Researcher: An arginine sits among the hydrophobic residues of a helix in our target, the peptide maturation system acyl carrier-related protein from Dorea. The binder is a nanobody, numbered sequentially along its chain.

Target: MEIEKKLEDIFRYVGIDFGVNEKLRGENLLGIKIGLKARDLLIIYLKIEKMFKIKIPEKAIVNGEFNTYWSILNIIKNEKGIK

Starting nanobody: QVQLVESGGGLVQAGGSLRLSCAASGRTSSIYIMGWFRQAQGKEREFVATIEVADGRKYYTNSVKGRFTISRDDATNTVYLQMNSLKPEDTAIYYCAAVAVGRRPETGDPYMVIYWGQGTQVTVSS

This is the structural model for those sequences.
């Protein structure tokens, strides 16, 4: 699945491999188990918009949906019109 | 919870300079990164420069290195972008941004929020 592979590559850039660590996909990116920082999330945000040619809705950010692998994948799929 | 107000945009001839300002107000203690993005007509919004609040580390997109300087005044929570040697391709709406980490009151769980300013137009004529 091309979207998931590309998203996994983006996360590898900031030092986490969700292809290997599938059990972490539901964990809070800023939480203790994953431990990403604000800079890491900004990098991910920018790379996602460029890679997938989408604009992440401000509503999703304010509602805290930009916070796990799964929730970010859902944002990407929704913006691209994919189930 | 955070408001950003930009100023300093305008019309300038190629080779000229402009200085943008962005004042943050509200719950500014949660801000970790401040910076500038820009969007030219018909293009995607792009990163220009950011500064880490904690240590002042600065990051620039390649096309502006050596020409633009980001700086921050801790006392006023104001970030500046000094833009020198401006080129027509620098023409865009420039947005101030602040990256904050909030915590949910019920769980204490951290979450990222990005606040955006209203944008200020920079037009560089040849």
């Amino acid at each position: 699945m091309e979207i998931e592979k590309k998203l996994e590559d983006i996360f590898r850039y900031v030092g986490i491999d969700f292809g290997v660590n599938e059990k972490l996909r539901g964990e809070n990116l800023l939480g203790i188990k994953i431990g990403l920082k604000a800079r890491d999330l900004l990098i991910i945000y920018l790379k996602i918009e460029k890679m997938f040619k989408i604009k992440i809705p401000e509503k999703a950010i304010v509602n805290g949906e930009f916070n796990t692998y799964w929730s970010i994948l859902n944002i990407i799929k929704n913006e691209k019109g994919i189930k | 919870q955070v408001q950003l107000v930009e100023s300093g945009g305008g019309l300038v001839q190629a080779g000229g300079s402009l200085r943008l300002s962005c004042a943050a107000s509200g719950r500014t203690s949660s801000i970790y990164i401040m910076g500038w993005f820009r969007q030219a007509q018909g293009k995607e919004r792009e990163f220009v420069a950011t500064i880490e609040v904690a240590d002042g580390r600065k990051y620039y997109t390649n096309s502006v290195k050596g020409r633009f300087t980001i700086s921050r005044d801790d006392a006023t929570n104001t970030v500046y972008l000094q833009m020198n040697s401006l080129k027509p391709e620098d023409t865009a709406i420039y947005y101030c941004a602040a990256v904050a980490v909030g915590r949910r009151p019920e769980t204490g769980d951290p979450y990222m929020v990005i606040y955006w300013g209203q944008g200020t137009q920079v037009t560089v004529s040849s």

Modeller: That arginine is the target's R39. All structures and binding outcomes here come from computation, not from measurement.

Researcher: What does E52L+Y111P do to the nanobody? E52 in CDR2 forms a salt bridge with the target's R39, and Y111 in CDR3 rests against its G64.

Modeller: The pair is predicted to destabilize the complex severely, and no reliable pose emerges. Leucine cannot pair with a charge and proline restricts the loop, so either could be responsible.

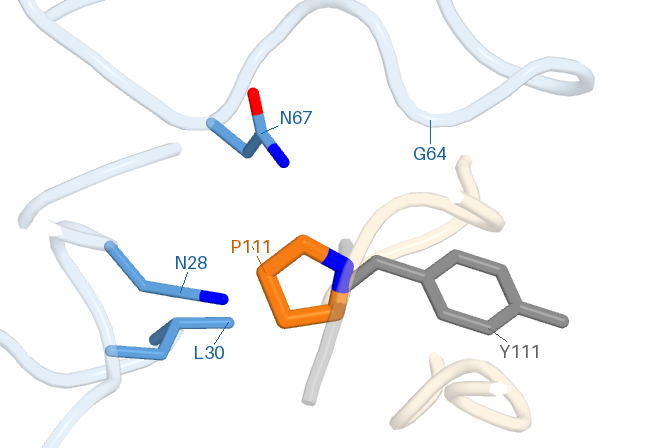
Y111P, overlaid on the earlier pose near target N28, L30, G64 and N67, with the old side chain gray, the new one orange and target residues blue, as in all close-ups. The close-ups each come from a single predicted structure, whose polar contacts are dashed; the text goes by what most predictions agree on, which may be fewer bonds.

Researcher: And P110T+M112L in CDR3? P110 touches the target's N28 and L30, its backbone hydrogen-bonding to N28, while M112 meets target L41 and F66.

Modeller: Predicted binding is far worse, with no dependable placement. Losing proline may loosen the loop, or branched leucine may fit poorly where methionine lay.

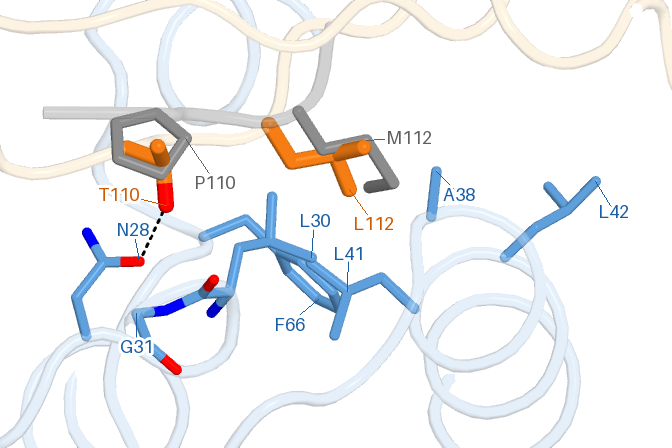
P110T+M112L near target L30, L41 and F66.

Researcher: Y59 in CDR2 lies against the target's R39, and V113 in CDR3 against its I61. What about Y59W+V113N?

Modeller: This variant is predicted to bind much worse. Tryptophan keeps the R39 contact, but asparagine only grazes target I61 and V62, and binder Y111 leaves G64. A polar amide may suit that hydrophobic spot poorly, though its effect is not isolated.

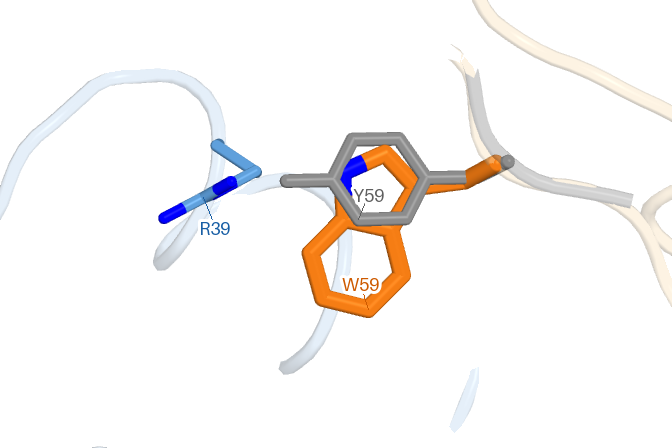
Y59W beside target R39.

Researcher: How does Y111Q fare alone, replacing the ring next to target G64?

Modeller: It is predicted to destabilize the complex sharply, leaving the pose uncertain. In this design, glutamine apparently cannot replace the support the ring gives.

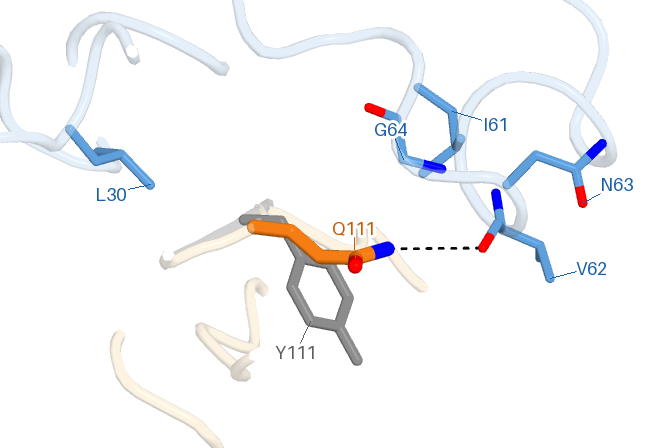
Y111Q near target L30, V62 and G64.

Researcher: Take V99E+V113I, where the CDR3 valines touch target L42 and I61, respectively.

Modeller: Binding is expected to be far worse, and the model settles on no trustworthy arrangement. Burying a charge against leucine is a plausible cost, but the larger isoleucine could also contribute.

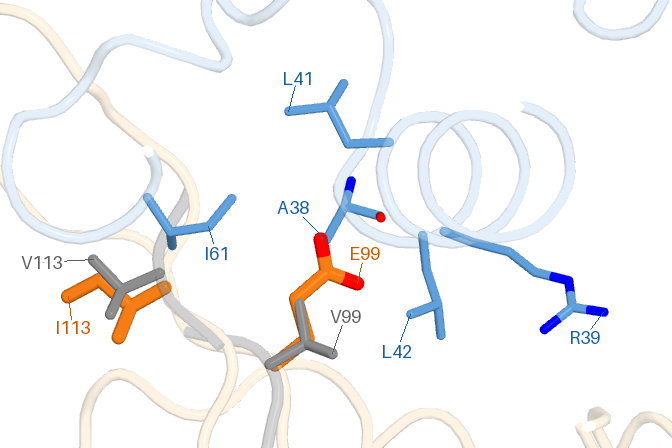
V99E+V113I near target L42 and I61.

Researcher: What of P110Y+I114M? The proline meets target N28 and L30, and I114 in CDR3 contacts target Y45.

Modeller: A large destabilization is predicted. Yet tyrosine retains the backbone hydrogen bond to N28 and the L30 contact, while methionine reaches target L42 as well as Y45. The contacts do not explain the loss.

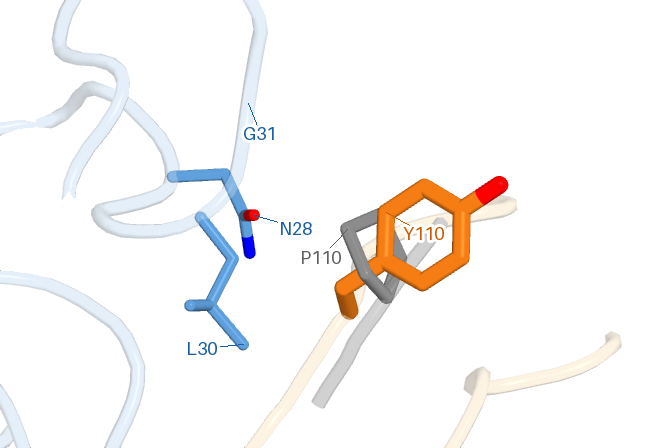
P110Y near target N28, L30 and G31.

Researcher: Suppose Y59K+V113P replaces the residues against target R39 and I61?

Modeller: The nanobody is predicted to bind far worse, without a credible pose. Lysine could repel R39, and proline could distort CDR3.

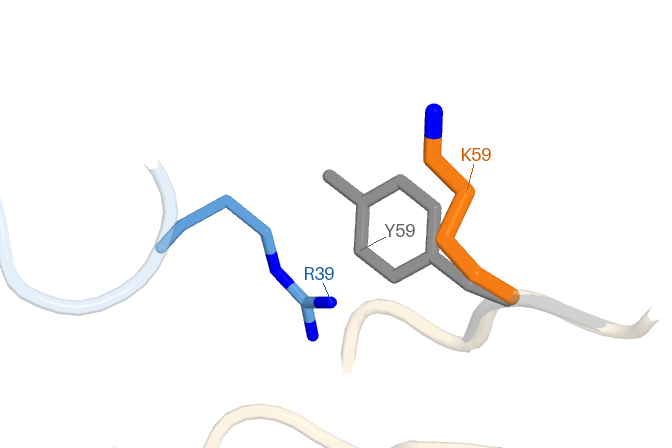
Y59K, overlaid on the earlier pose beside target R39.

Researcher: What happens with Y111F, at the contact with target G64?

Modeller: Predicted binding is essentially unchanged, so the starting design stays. Phenylalanine still covers G64, suggesting that the hydroxyl is dispensable.

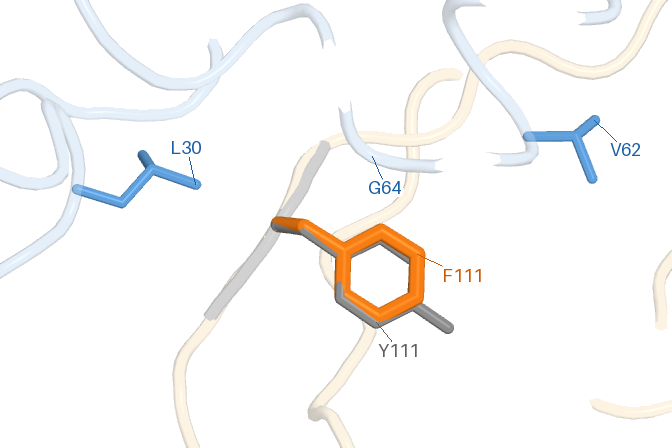
Y111F near target L30, V62 and G64.

Researcher: In CDR1, S30 has no consistent contact and Y32 touches target A38. What does S30T+Y32E give?

Modeller: It is predicted to stabilize the complex and becomes the best design so far. T30 still has no steady partner, E32 keeps the A38 contact, and binder V101 eases away from target L30. Extra negative charge in the vicinity of R39 might help, but no new salt bridge appears, and neither substitution can be credited alone.

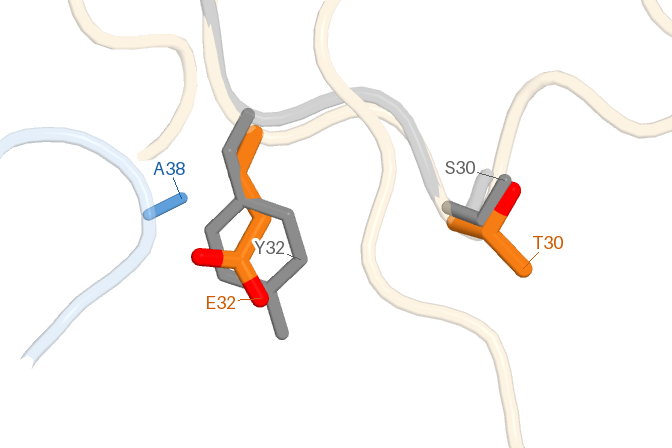
S30T+Y32E with target A38.

Researcher: Building on that, what about T50V+E52R in CDR2? T50 hydrogen-bonds to target R39, and E52 pairs with its charge.

Modeller: This is predicted to bind much worse. Both bonds vanish: valine merely brushes target L42, and R52 puts a positive charge near R39. Binder I33 also loses L42. Repulsion and lost polar partners probably combine.

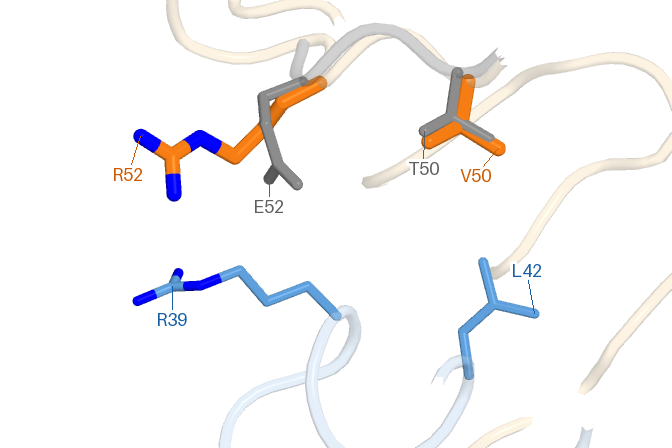
T50V+E52R near target R39 and L42.

Researcher: And E52D+V101I? E52 holds that salt bridge, while V101 in CDR3 now only skims target L30 and A38.

Modeller: The variant is predicted to bind better, making it the best design so far. Aspartate preserves the bridge to R39, and isoleucine settles against L30 and A38. Its extra carbon plausibly fills a gap, although the shorter acid may share the credit.

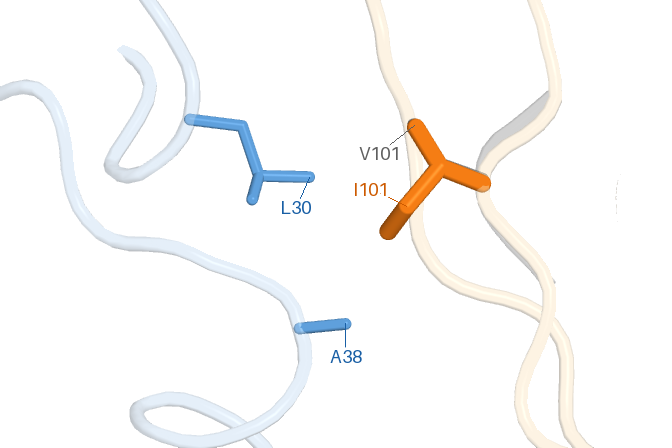
V101I near target L30 and A38.

Researcher: How about T30S+R104F? T30 has no regular partner, and R104 in CDR3 lies at the fringe of target N63, G64 and N67.

Modeller: Predicted stability stays about level, so neither is kept. Binder P110 gains contact with target N28, and I114 with I61, but S30 and F104 remain peripheral, which may explain the tolerance.

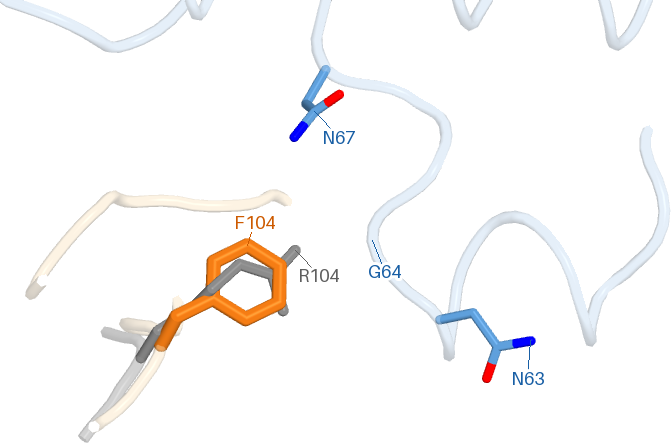
R104F near target N63, G64 and N67.

Researcher: What does M112F do, where methionine touches target L41 and F66?

Modeller: Stabilization is predicted, and this becomes the best design so far. Phenylalanine keeps both contacts and adds target L42. Binder V113 regains I61, and framework R45 forms a salt bridge with target E49. The broad ring likely fills this hydrophobic patch more fully.

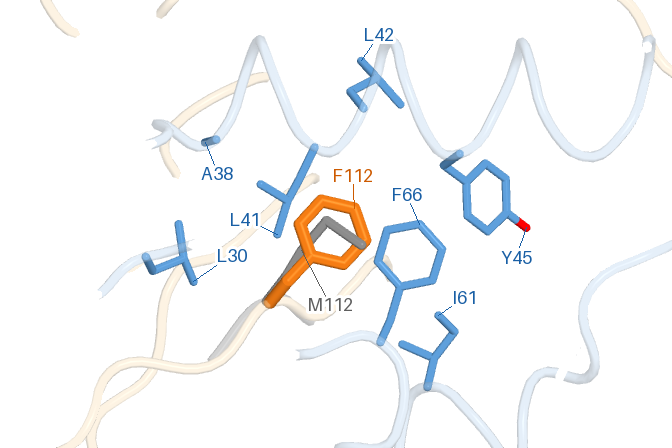
M112F among target L41, L42, Y45 and F66.

Researcher: I51 in CDR2 hardly reaches target R39. What about I51L?

Modeller: It is predicted to bind about equally well and is not adopted. Leucine is just as marginal to the interface. The bridge from binder R45 to target E49 disappears, suggesting that it contributes little.

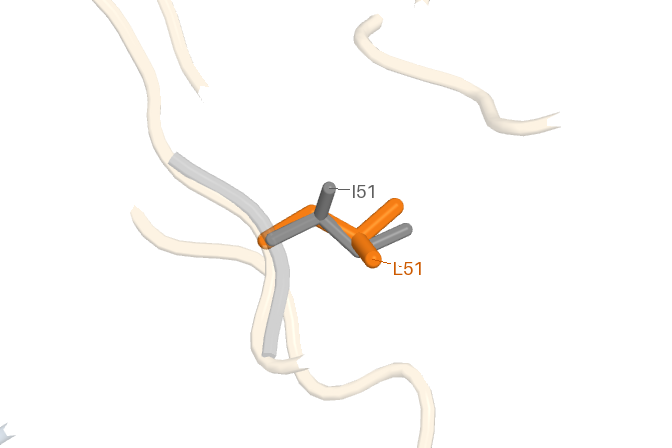
I51L, with no target residue close enough to draw.

Researcher: By now Y111 only brushes target L30. How does Y111T fare?

Modeller: No appreciable change in binding is predicted, and tyrosine stays. Threonine also brushes L30, binder R104 hydrogen-bonds to the target's G64 backbone, and F112 gains target Y45. Unlike glutamine in the starting design, this ring replacement is tolerated, perhaps because the interface now depends less on that position.

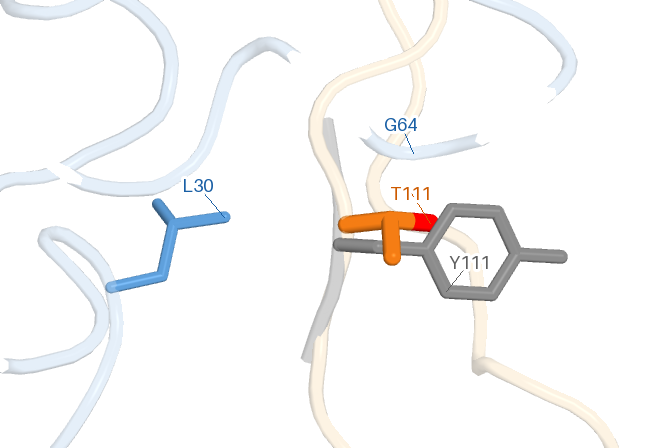
Y111T near target L30 and G64.

Researcher: Consider I33N+I51V. I33 in CDR1 spans target A38, R39 and L42, while I51 is at the margin of R39.

Modeller: The complex is predicted to be strongly destabilized. Asparagine retains only a glancing contact with L42, and V51 has no steady one. Binder Y59 gains a hydrogen bond to R39, but T50 loses its own, and binder R57 comes near that like charge. Losing the hydrophobic contacts of I33 seems the likelier cause.

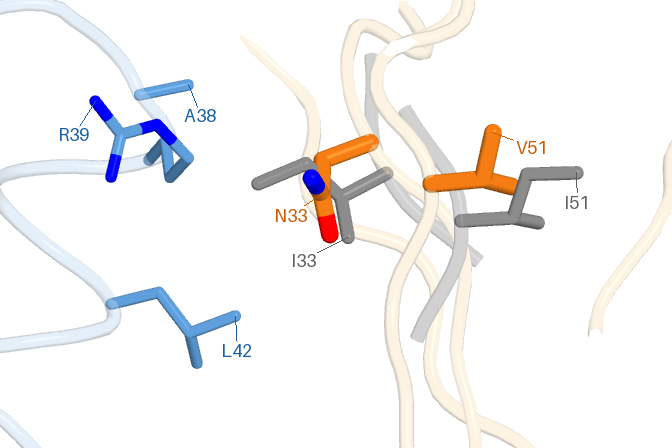
I33N+I51V near target A38, R39 and L42.

Researcher: What about T50S+Y111G, changing a hydrogen-bond partner of target R39 and the light contact with its L30?

Modeller: Predicted binding is worse. Serine keeps the hydrogen bond and glycine remains at the edge of L30, so the contacts offer little explanation. Glycine's flexibility or the missing threonine methyl might matter.

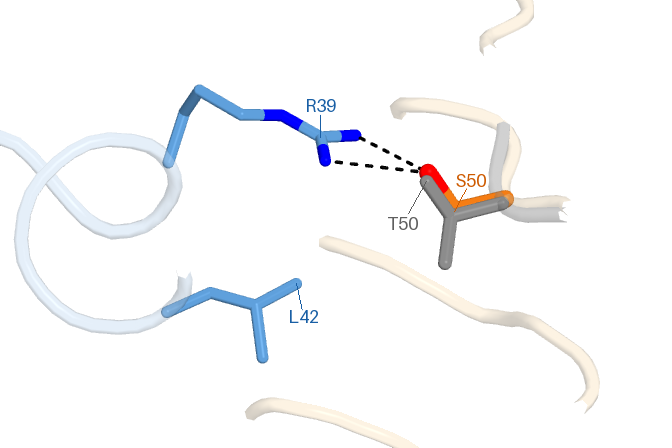
T50S near target R39 and L42.

Researcher: And I33L+I114N? I33 touches target A38, R39 and L42, and I114 touches its Y45.

Modeller: The predictions show a major destabilization. Leucine keeps only R39, and asparagine scarcely meets target Y45 and I61. Hydrogen bonds from binder T50 to R39 and from binder R45 to Y45 also go. Altered shape at one site and added polarity at the other may both unsettle the fit.

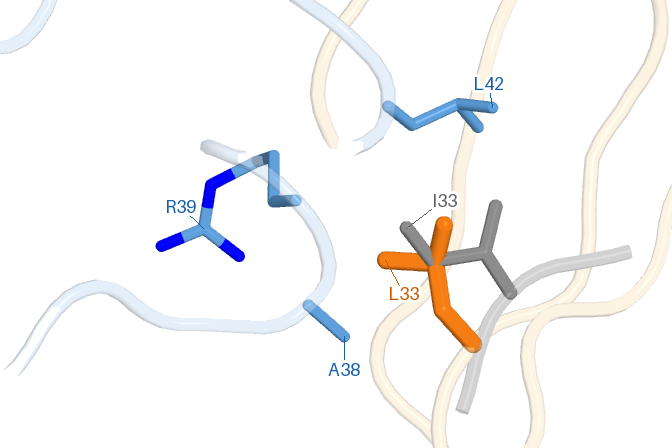
I33L near target A38, R39 and L42.

Researcher: What does D52H+I114F do to the salt bridge with target R39 and the contact with its Y45?

Modeller: It is predicted to bind far worse. Histidine lies against R39 without a salt bridge. Phenylalanine contacts target L42 and Y45, but binder R45 loses its hydrogen bond and V113 leaves target I61. The missing charge and crowding by the ring are both plausible causes.

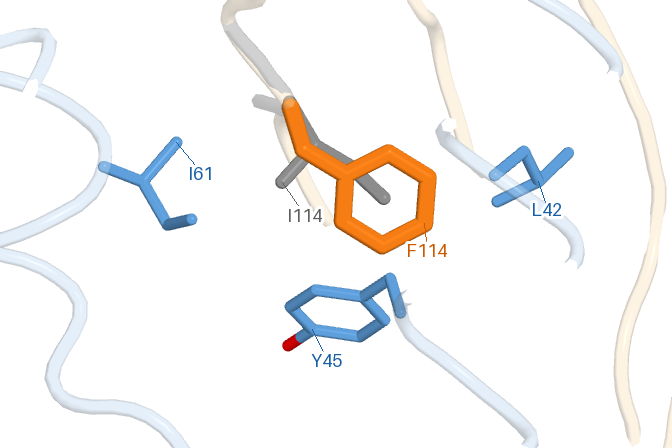
I114F near target L42, Y45 and I61.

Researcher: Which design is best overall?

Modeller: The one carrying S30T+Y32E+E52D+V101I+M112F. It is predicted to bind far better than the start, with a confidently modelled interface.

Final nanobody: QVQLVESGGGLVQAGGSLRLSCAASGRTSTIEIMGWFRQAQGKEREFVATIDVADGRKYYTNSVKGRFTISRDDATNTVYLQMNSLKPEDTAIYYCAAVAIGRRPETGDPYFVIYWGQGTQVTVSS

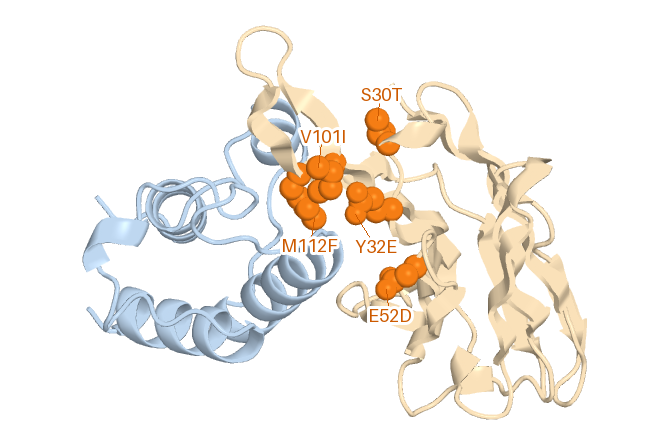
The final complex, with the target pale blue, the binder pale orange and side chains that differ from the start as orange spheres.

Researcher: What does this target want from a binder?

Modeller: The predictions favor surrounding its R39 with an acid at binder position 52, a hydrogen-bonding threonine at 50 and tyrosine at 59. Beside that, they favor fitted hydrophobic side chains: I33 and V99 against target L42, I101 against L30 and A38, and F112 against L41, L42 and F66. Binder P110 holds the target's N28 and L30 loop, while V113 and I114 cover its I61 and Y45. From the framework, F37 and F47 meet target L46, R45 hydrogen-bonds to Y45, and W116 touches E58.

Binder positions 30, 51 and 104 look more permissive, and tolerance at 111 seems to depend on the replacement and its surroundings. The predictions argue against removing the acid at 52, placing positive charge near R39, introducing proline into CDR3, or making 33, 99, 113 or 114 polar. Those warnings come from paired substitutions, so the blame on any single one remains an inference.